# Editing an antibody Fv against a Methylobacterium TIGR03809 protein

The target was a TIGR03809 family protein from Methylobacterium, possibly a single domain of it. Its binding site comprised helical surfaces and a short loop, mixing hydrophobic side chains with several arginines.

Target sequence: MDIERLAETESTLSITDRLWRAEMRKVFGSDGVLLHGFGAERQGAPGTRLRTAFEARRSAIAAWRHVRRPAA

Starting antibody Fv: VH: EVQLVESGGGLVKPGGSLRLSCAASGFTISSYHMHWVRQAPGKGLEWVSSIFRDGTTIYYADSVKGRFTISRDNSGNSLFLQMNSLRVEDTAVYYCARSEKYDGSSYYYYLMDNWGQGTLVTVSS VL: QSVLTQTPSASGTPGQRVTISCSGSRSNIGDSYVYWFQQFPGAAPQLLIYRNNKRQSGVPARFSGSKSDTSASLAISGLRSEDEAHYYCAALDLIFEEVVFGGGTKVTVL

Co-folded model of the target and the binder:
């Protein structure tokens, strides 16, 4: 496992998750993550800041999961 | 009376395929999110997959992604799980369950408020 | 797949209070509702507590749920012999995009 790469992906995930949560609260209110964070509306409408934050977070999750996968 | 009845379990060799069905009665599945949950003999509950009532929001456990496909037939009031490339680790009782969505969201209000009795899948050489 | 951490067993005599803990992370228990399931031997699980602390229809008032930070708790006050079962916590995980169960707690009535 590449420990430096793991640290990078954890940092990116932390940042993008925080931003996505902020956008969720702006769009849906203070309970936005609780009520809307699991389902289609978590991604926001095309062209919005929420969509941009969602896409960045999704990419960060994918990168972080990849680094954590055990070698075959 | 709300009922869910699973079928299609059986003995299959590693690498084989099996299709599970879940027939619903006493309610229409079109209004509900649906789930598959499995339990290996003597072990705890493990979530497998969910399909939302919209038919397009679908989630899979990492352990089954690319091998299992969840689907629903609302007109036939049924849920399905196509299981391909089966492994010994897939041996379990498979339960079908429903969830009611929370008003104003796609989130669960009740999570798995009704379950079937399960169907046994055994993957063994 | 993520697993919420539960102690494997708990026990008490009739009339005692038993508490079951369930530990997770921000992405699951921290961010989403906690649910509790009861499973008797040979039977399917049944929903007991929904949305952290609300009892499902027909569940006695001696069952109560709570949540604080990334942990949840199920308490059975006035333990009865019919409460002997396995208990599972569950939550959505917003990072892994999955439903996560705890490993289960076997409650034994002495």
């Amino acid at each position: 496992m590449d420990i430096e790469r793991l640290a990078e992906t954890e940092s990116t995930l932390s940042i993008t998750d925080r931003l996505w949560r902020a956008e969720m609260r702006k769009v849906f209110g203070s309970d936005g993550v609780l009520l809307h964070g699991f389902g289609a509306e978590r991604q926001g409408a095309p062209g919005t800041r929420l969509r941009t934050a969602f896409e960045a977070r999704r990419s960060a999750i994918a990168a972080w999961r990849h680094v954590r996968r055990p070698a075959a | 009376e709300v009922q869910l009845v699973e079928s299609g379990g059986g003995l299959v060799k590693p690498g084989g395929s099996l299709r599970l069905s879940c027939a619903a009665s006493g309610f229409t599945i079109s209004s509900y999110h649906m789930h598959w949950v499995r339990q290996a003999p003597g072990k705890g509950l493990e979530w497998v997959s969910s399909i939302f009532r919209d038919g397009t929001t679908i989630y899979y456990a990492d352990s089954v992604k690319g091998r299992f496909t969840i689907s629903r037939d609302n007109s036939g009031n049924s849920l399905f799980l196509q299981m391909n490339s089966l492994r010994v680790e897939d041996t379990a009782v498979y339960y079908c369950a429903r969830s009611e969505k929370y008003d104003g969201s796609s989130y669960y209000y009740y999570l798995m408020d009704n379950w079937g009795q399960g169907t046994l899948v055994t993957v063994s050489s | 797949q993520s697993v919420l951490t539960q102690t494997p067993s708990a026990s008490g005599t009739p009339g005692q209070r038993v508490t079951i803990s369930c530990s997770g992370s921000r992405s699951n228990i921290g961010d989403s509702y906690v649910y509790w399931f009861q499973q008797f031997p040979g039977a399917a699980p049944q929903l007991l507590i929904y949305r952290n602390n609300k009892r499902q229809s027909g569940v006695p008032a001696r069952f109560s749920g709570s949540k604080s930070d990334t942990s949840a708790s199920l308490a059975i006050s006035g333990l009865r012999s019919e409460d002997e079962a396995h208990y599972y916590c569950a939550a959505l995980d917003l990072i892994f995009e999955e439903v996560v169960f705890g490993g289960g707690t076997k409650v034994t009535v002495l």

All structures and effects on binding described here were computed, not measured. Numbering is sequential along each chain; binder residues carry VH or VL, and residues without a chain label belong to the target.

Initially, side chains from both antibody chains surrounded Phe38 in the target's loop. VL CDR1 lay against Arg21 and Leu34, while VL CDR3 reached the helix bearing Arg57, Ile61, Trp64 and Arg65. Each variant was made from the running best, beginning with this design.

## 1. VH Y107S/VL L92P

VH Y107S/VL L92P came out ahead in the prediction and became the running best. In CDR3, VH Tyr107 had rested against Leu35 and Phe38; the smaller serine instead hydrogen-bonded to Glu41, while VH Ser106 lost such a bond. VL Pro92 retained the leucine's contact with Phe38, which VH Tyr109 now also reached. Neither edit could be credited alone.

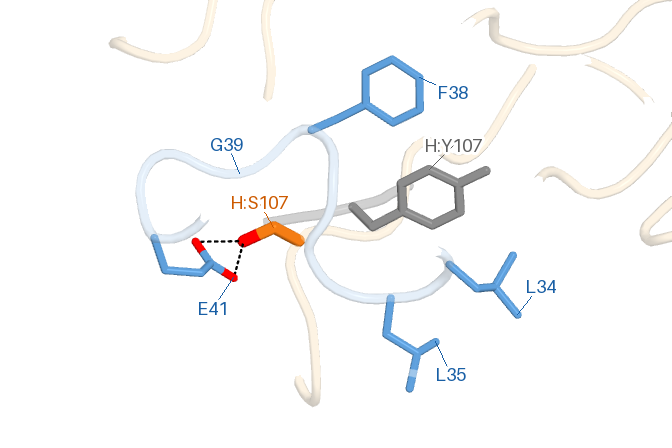
VH Y107S, with the old side chain gray, the new one orange, and target residues including Leu35, Phe38 and Glu41 blue. Dashes in these pictures mark polar contacts in a single prediction; the text goes by what most predictions agree on, which may be fewer bonds.

## 2. VL D31T/D93I

The variant VL D31T/D93I fell far behind the running best. VL Asp31 had formed a salt bridge with Arg21, which neutral threonine could not replace. VL position 93 only grazed Phe38 before and after. The lost charge pair was a plausible cause, although the isoleucine might also have disturbed CDR3.

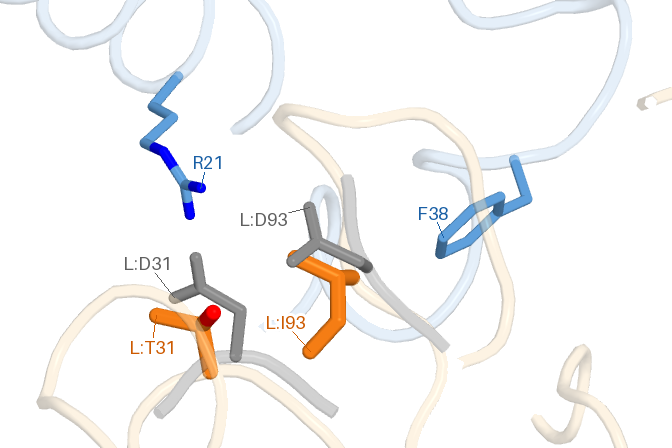
VL D31T/D93I with target Arg21 and Phe38.

## 3. VL L94Q

The prediction placed VL L94Q behind. Glutamine preserved this CDR3 position's contacts with Gly37 and Phe38 and its backbone hydrogen bond to Arg57. It also reached Trp20 and Val33 and bonded to the Gly37 backbone. Burying a polar amide among hydrophobic groups may have cost more than these additions returned.

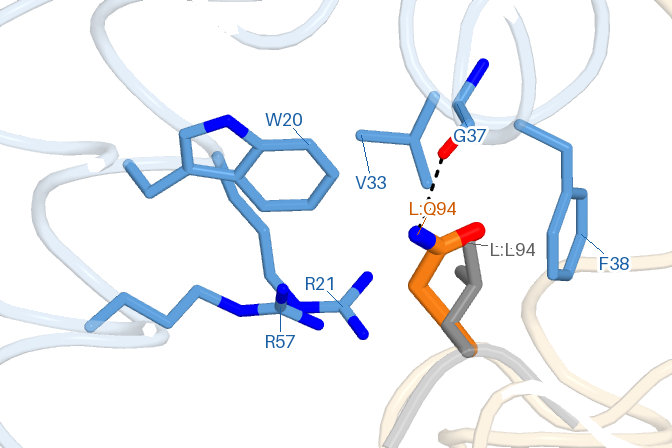
VL L94Q among target Trp20, Val33, Gly37, Phe38 and Arg57.

## 4. VL P92T/D93V

With VL P92T/D93V, the design came out behind. VL Thr92 still met Phe38, and VL position 93 remained peripheral, but neighboring VL Leu94 lost its backbone hydrogen bond to Arg57. Replacing the rigid proline, the aspartate or both may have shifted the loop.

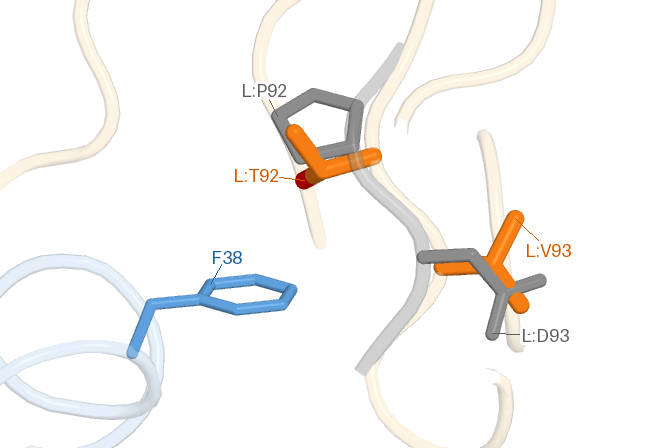
VL P92T/D93V beside target Phe38.

## 5. VL Y33F

VL Y33F finished about level with the running best and was not kept. Both rings lay against Leu34, suggesting that the tyrosine hydroxyl contributed little at this CDR1 position.

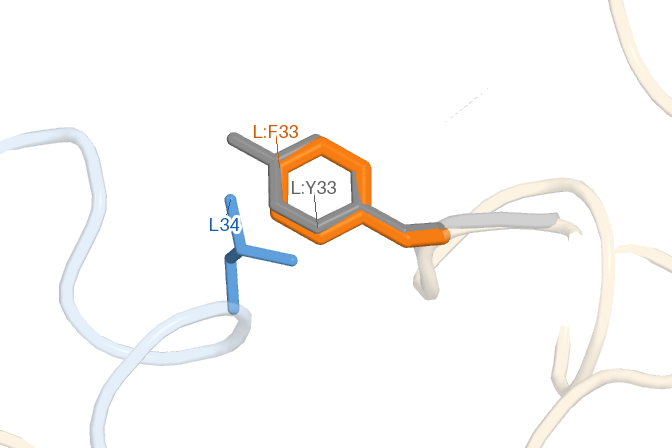
VL Y33F beside target Leu34.

## 6. VL I95A

The edit VL I95A left the design far behind in the prediction. From CDR3, VL Ile95 had fitted against Ile61 and Trp64, whereas alanine merely brushed that helix. A lone methyl group was probably too small to cover this hydrophobic patch.

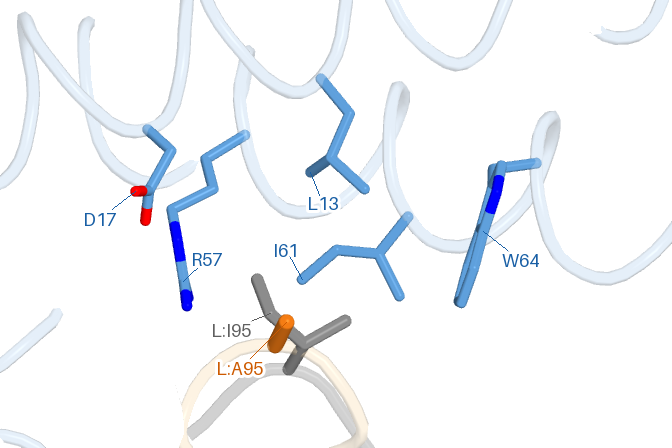
VL I95A with target Leu13, Arg57, Ile61 and Trp64.

## 7. VL R26Q

VL R26Q came out roughly even, so the running best stood. In CDR1, VL Arg26 had touched Arg21, bringing two positive charges together; glutamine made no lasting contact. Relief of repulsion may have offset the lost packing, or neither mattered much.

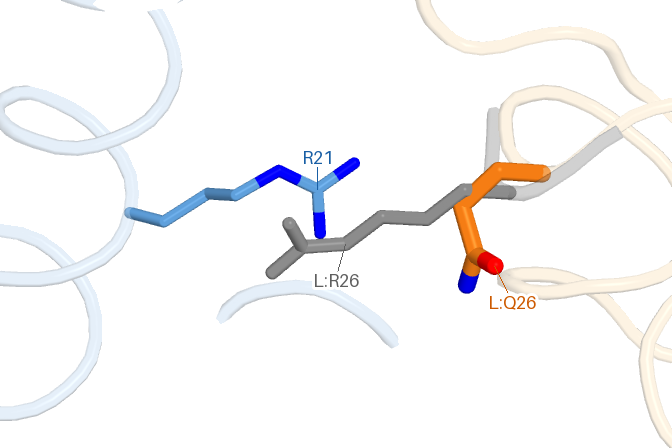
VL R26Q near target Arg21.

## 8. VL E98A

VL E98A moved ahead in the prediction and was carried forward. VL Glu98, in CDR3, had only skirted Arg65, and alanine had no stable contact with the target. The contacts did not explain the gain.

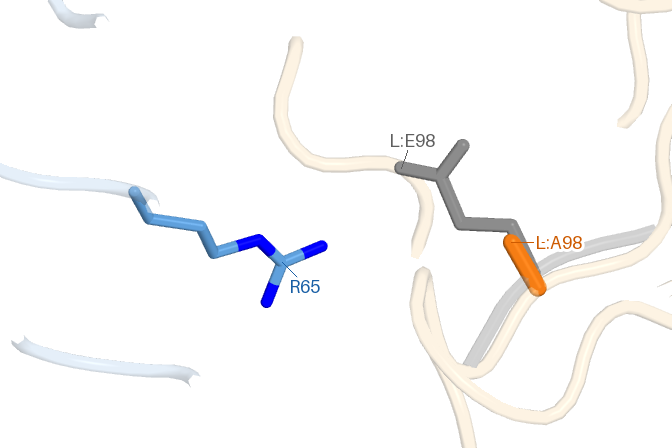
VL E98A near target Arg65.

## 9. VH F52R/Y109L

The pair VH F52R/Y109L came out far behind. VH Phe52 in CDR2 had lain against Phe38, which arginine scarcely reached, and VH Tyr59 lost its hydrogen bond to Arg42. VH Leu109 maintained the tyrosine's contact with Phe38. Exchanging an aromatic partner for a positive charge at an arginine-rich site seemed the likelier problem, though neither edit was tested alone.

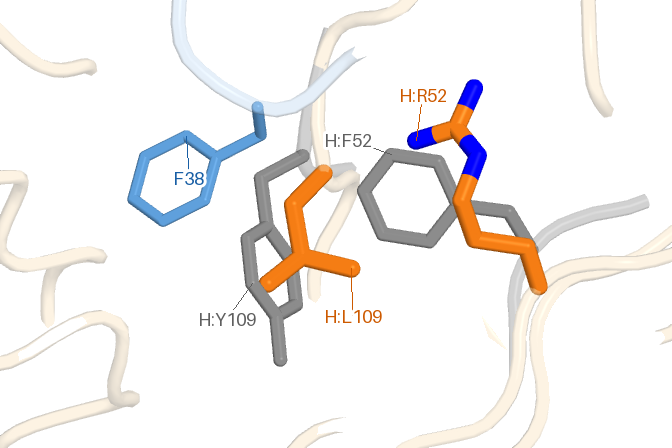
VH F52R/Y109L around target Phe38.

## 10. VH Y59A/Y108N

VH Y59A/Y108N trailed far behind in the prediction. VH Tyr59 in CDR2 had touched Phe38 and hydrogen-bonded to its backbone and to Arg42. VH Tyr108 in CDR3 had covered Leu34 and Leu35, sharing a backbone hydrogen bond with the latter. Neither replacement engaged the target, and VH Phe52 also lost Phe38. New contacts from VH Ser106 to Leu35 and His36 apparently could not compensate.

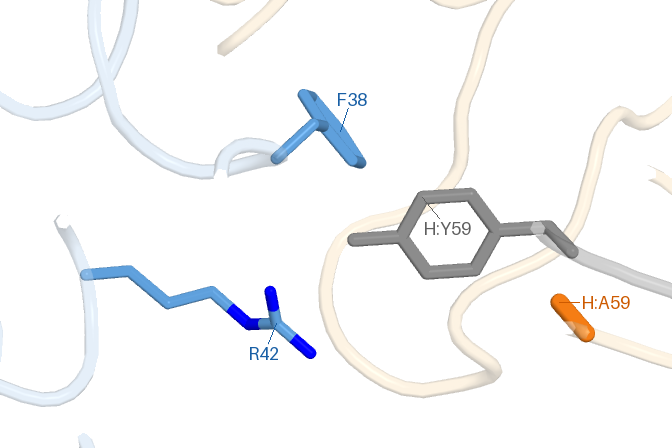
VH Y59A with target Phe38 and Arg42.

## 11. VH Y102R/Y108R

The prediction put VH Y102R/Y108R about level, and the edits were dropped. VH position 102 had no persistent contact either way, while VH Arg108 gave up Leu34 and Leu35. Contacts around Phe38 shifted, with VL Val99 arriving and VH Tyr109 leaving. This tolerance suggested that VH Tyr59 had been the more important loss in variant 10.

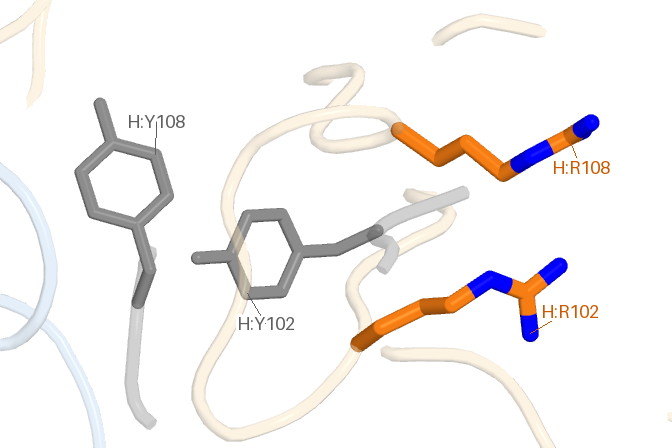
VH Y102R/Y108R, with the old binder overlaid on the new pose and no target residue near enough to draw.

## 12. VH Y59F/S107F

VH Y59F/S107F ended behind the running best. VH Phe59 kept a ring against Phe38 but, lacking a hydroxyl, lost the hydrogen bonds to Arg42 and the Phe38 backbone. VH Phe107 replaced the serine's bond to Glu41 with packing against Gly39 and Glu41. The missing polar interactions probably mattered, although each edit's share was unresolved.

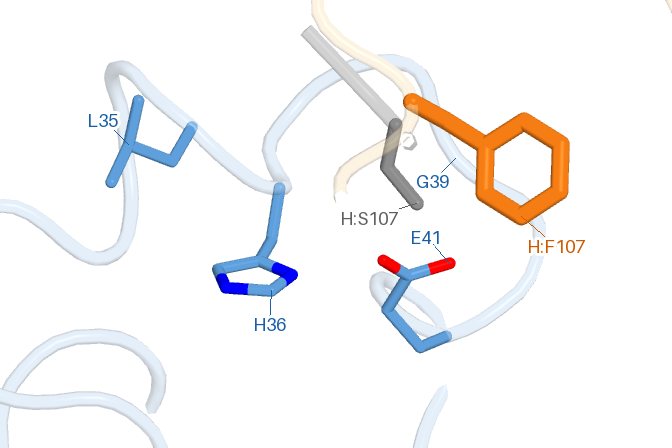
VH S107F with target Leu35, His36, Gly39 and Glu41.

## 13. VL Y33W

VL Y33W left the prediction essentially unchanged and was not adopted. Tryptophan met Leu34 just as tyrosine and phenylalanine had, so the larger ring appeared to offer nothing extra.

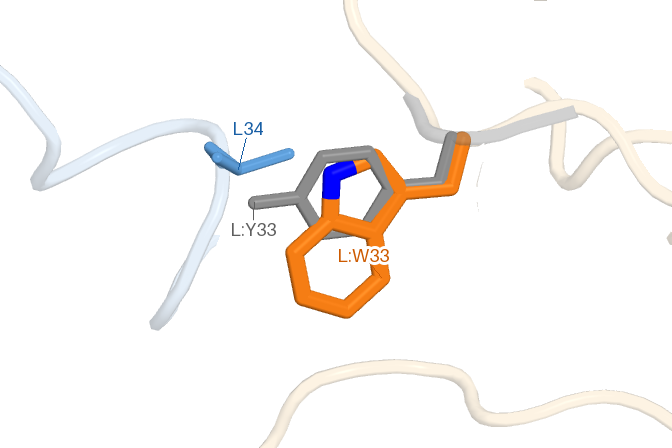
VL Y33W beside target Leu34.

## 14. VH L111F/VL F96L

Combined, VH L111F/VL F96L came out ahead, giving a new running best. Neither residue at VH position 111, in CDR3, made lasting target contact. VL Leu96 preserved the phenylalanine's contact with Trp64 and backbone hydrogen bond to Arg65. Elsewhere, VL Tyr33 gained Leu35 and VH Phe52 gained Gly39, while VH Ser107 and VH Tyr108 lost contacts. The loops may have settled differently, but the contacts gave no clear cause.

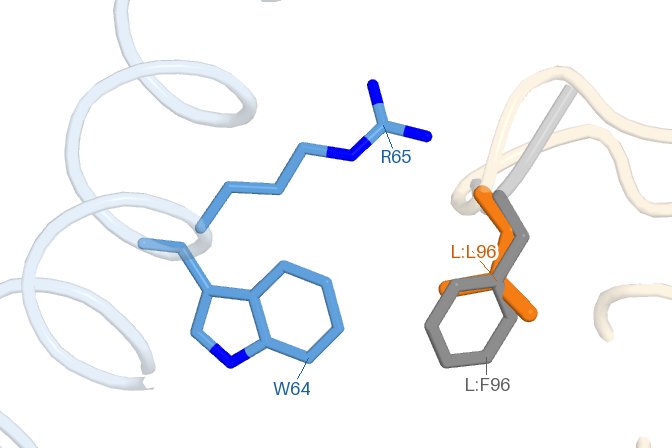
VL F96L with target Trp64 and Arg65.

## 15. VH Y59V

On its own, VH Y59V fell behind. Valine hardly reached Phe38 or Arg42, losing both the tyrosine's packing and its hydrogen bonds, although VH Phe52 and VH Thr57 picked up Ala40. Consistent with variants 10 and 12, this position seemed to need the reach of a ring, and probably its hydroxyl.

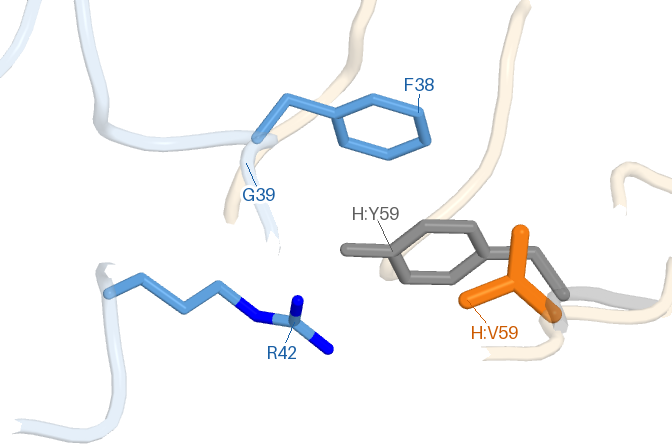
VH Y59V with target Phe38, Gly39 and Arg42.

## 16. VL S32L/I95V

VL S32L/I95V landed far behind in the prediction. VL Leu32 made fuller contact with Leu34 than serine had. VL Ile95 by now spanned Leu13 and Trp64, and the shorter valine held only Trp64. Underfilling this patch would agree with variant 6, though the added bulk in CDR1 could also have contributed.

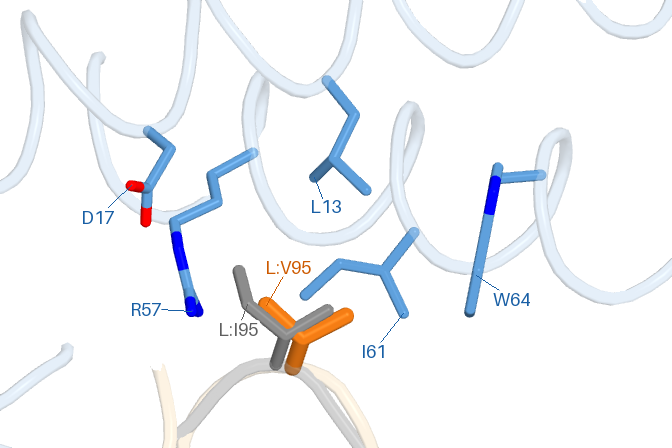
VL I95V with target Leu13, Ile61 and Trp64.

## The final design and what the target wants

Variant 14 was the best overall and came out far ahead of the start, with a confidently predicted interface. It carried VH Y107S/L111F and VL L92P/F96L/E98A.

Final sequence: VH: EVQLVESGGGLVKPGGSLRLSCAASGFTISSYHMHWVRQAPGKGLEWVSSIFRDGTTIYYADSVKGRFTISRDNSGNSLFLQMNSLRVEDTAVYYCARSEKYDGSSSYYYFMDNWGQGTLVTVSS VL: QSVLTQTPSASGTPGQRVTISCSGSRSNIGDSYVYWFQQFPGAAPQLLIYRNNKRQSGVPARFSGSKSDTSASLAISGLRSEDEAHYYCAAPDLILEAVVFGGGTKVTVL

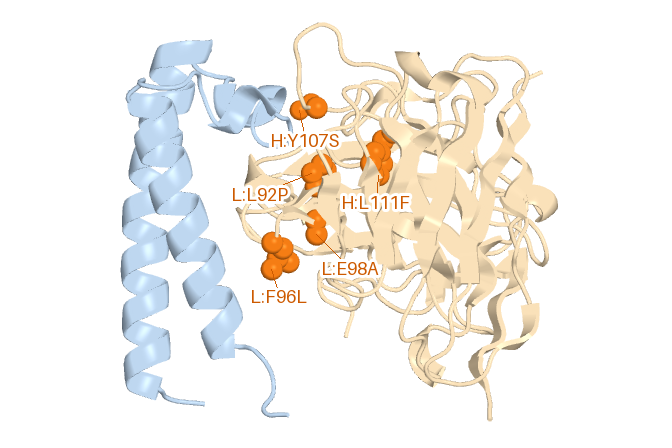
The final complex, with the target pale blue, the binder pale orange and side chains that differ from the start as orange spheres.

The predictions favor a largely hydrophobic enclosure for Phe38, built here from VH Phe52, VH Tyr59, VH Tyr108, VL Pro92, VL Leu94 and VL Val99. Tyrosine suits VH position 59, where it also hydrogen-bonds to Arg42. The patch around Trp64 favors substantial aliphatic side chains, as in VL Ile95 and VL Leu96. Acidic residues meet the target's arginines: VL Asp31 pairs with Arg21, VL Glu97 with Arg42 and Arg65, and VH Asp62 with Arg65. At the peripheral VL position 98, however, alanine is preferred to glutamate, and VL position 33 accepts any of the three aromatic rings tried.

The predictions argue against shortening VL Ile95, making VL Leu94 polar or replacing VH Tyr59. Less directly, through paired edits, they also discourage placing a positive charge at VH position 52 or removing the negative charge of VL Asp31.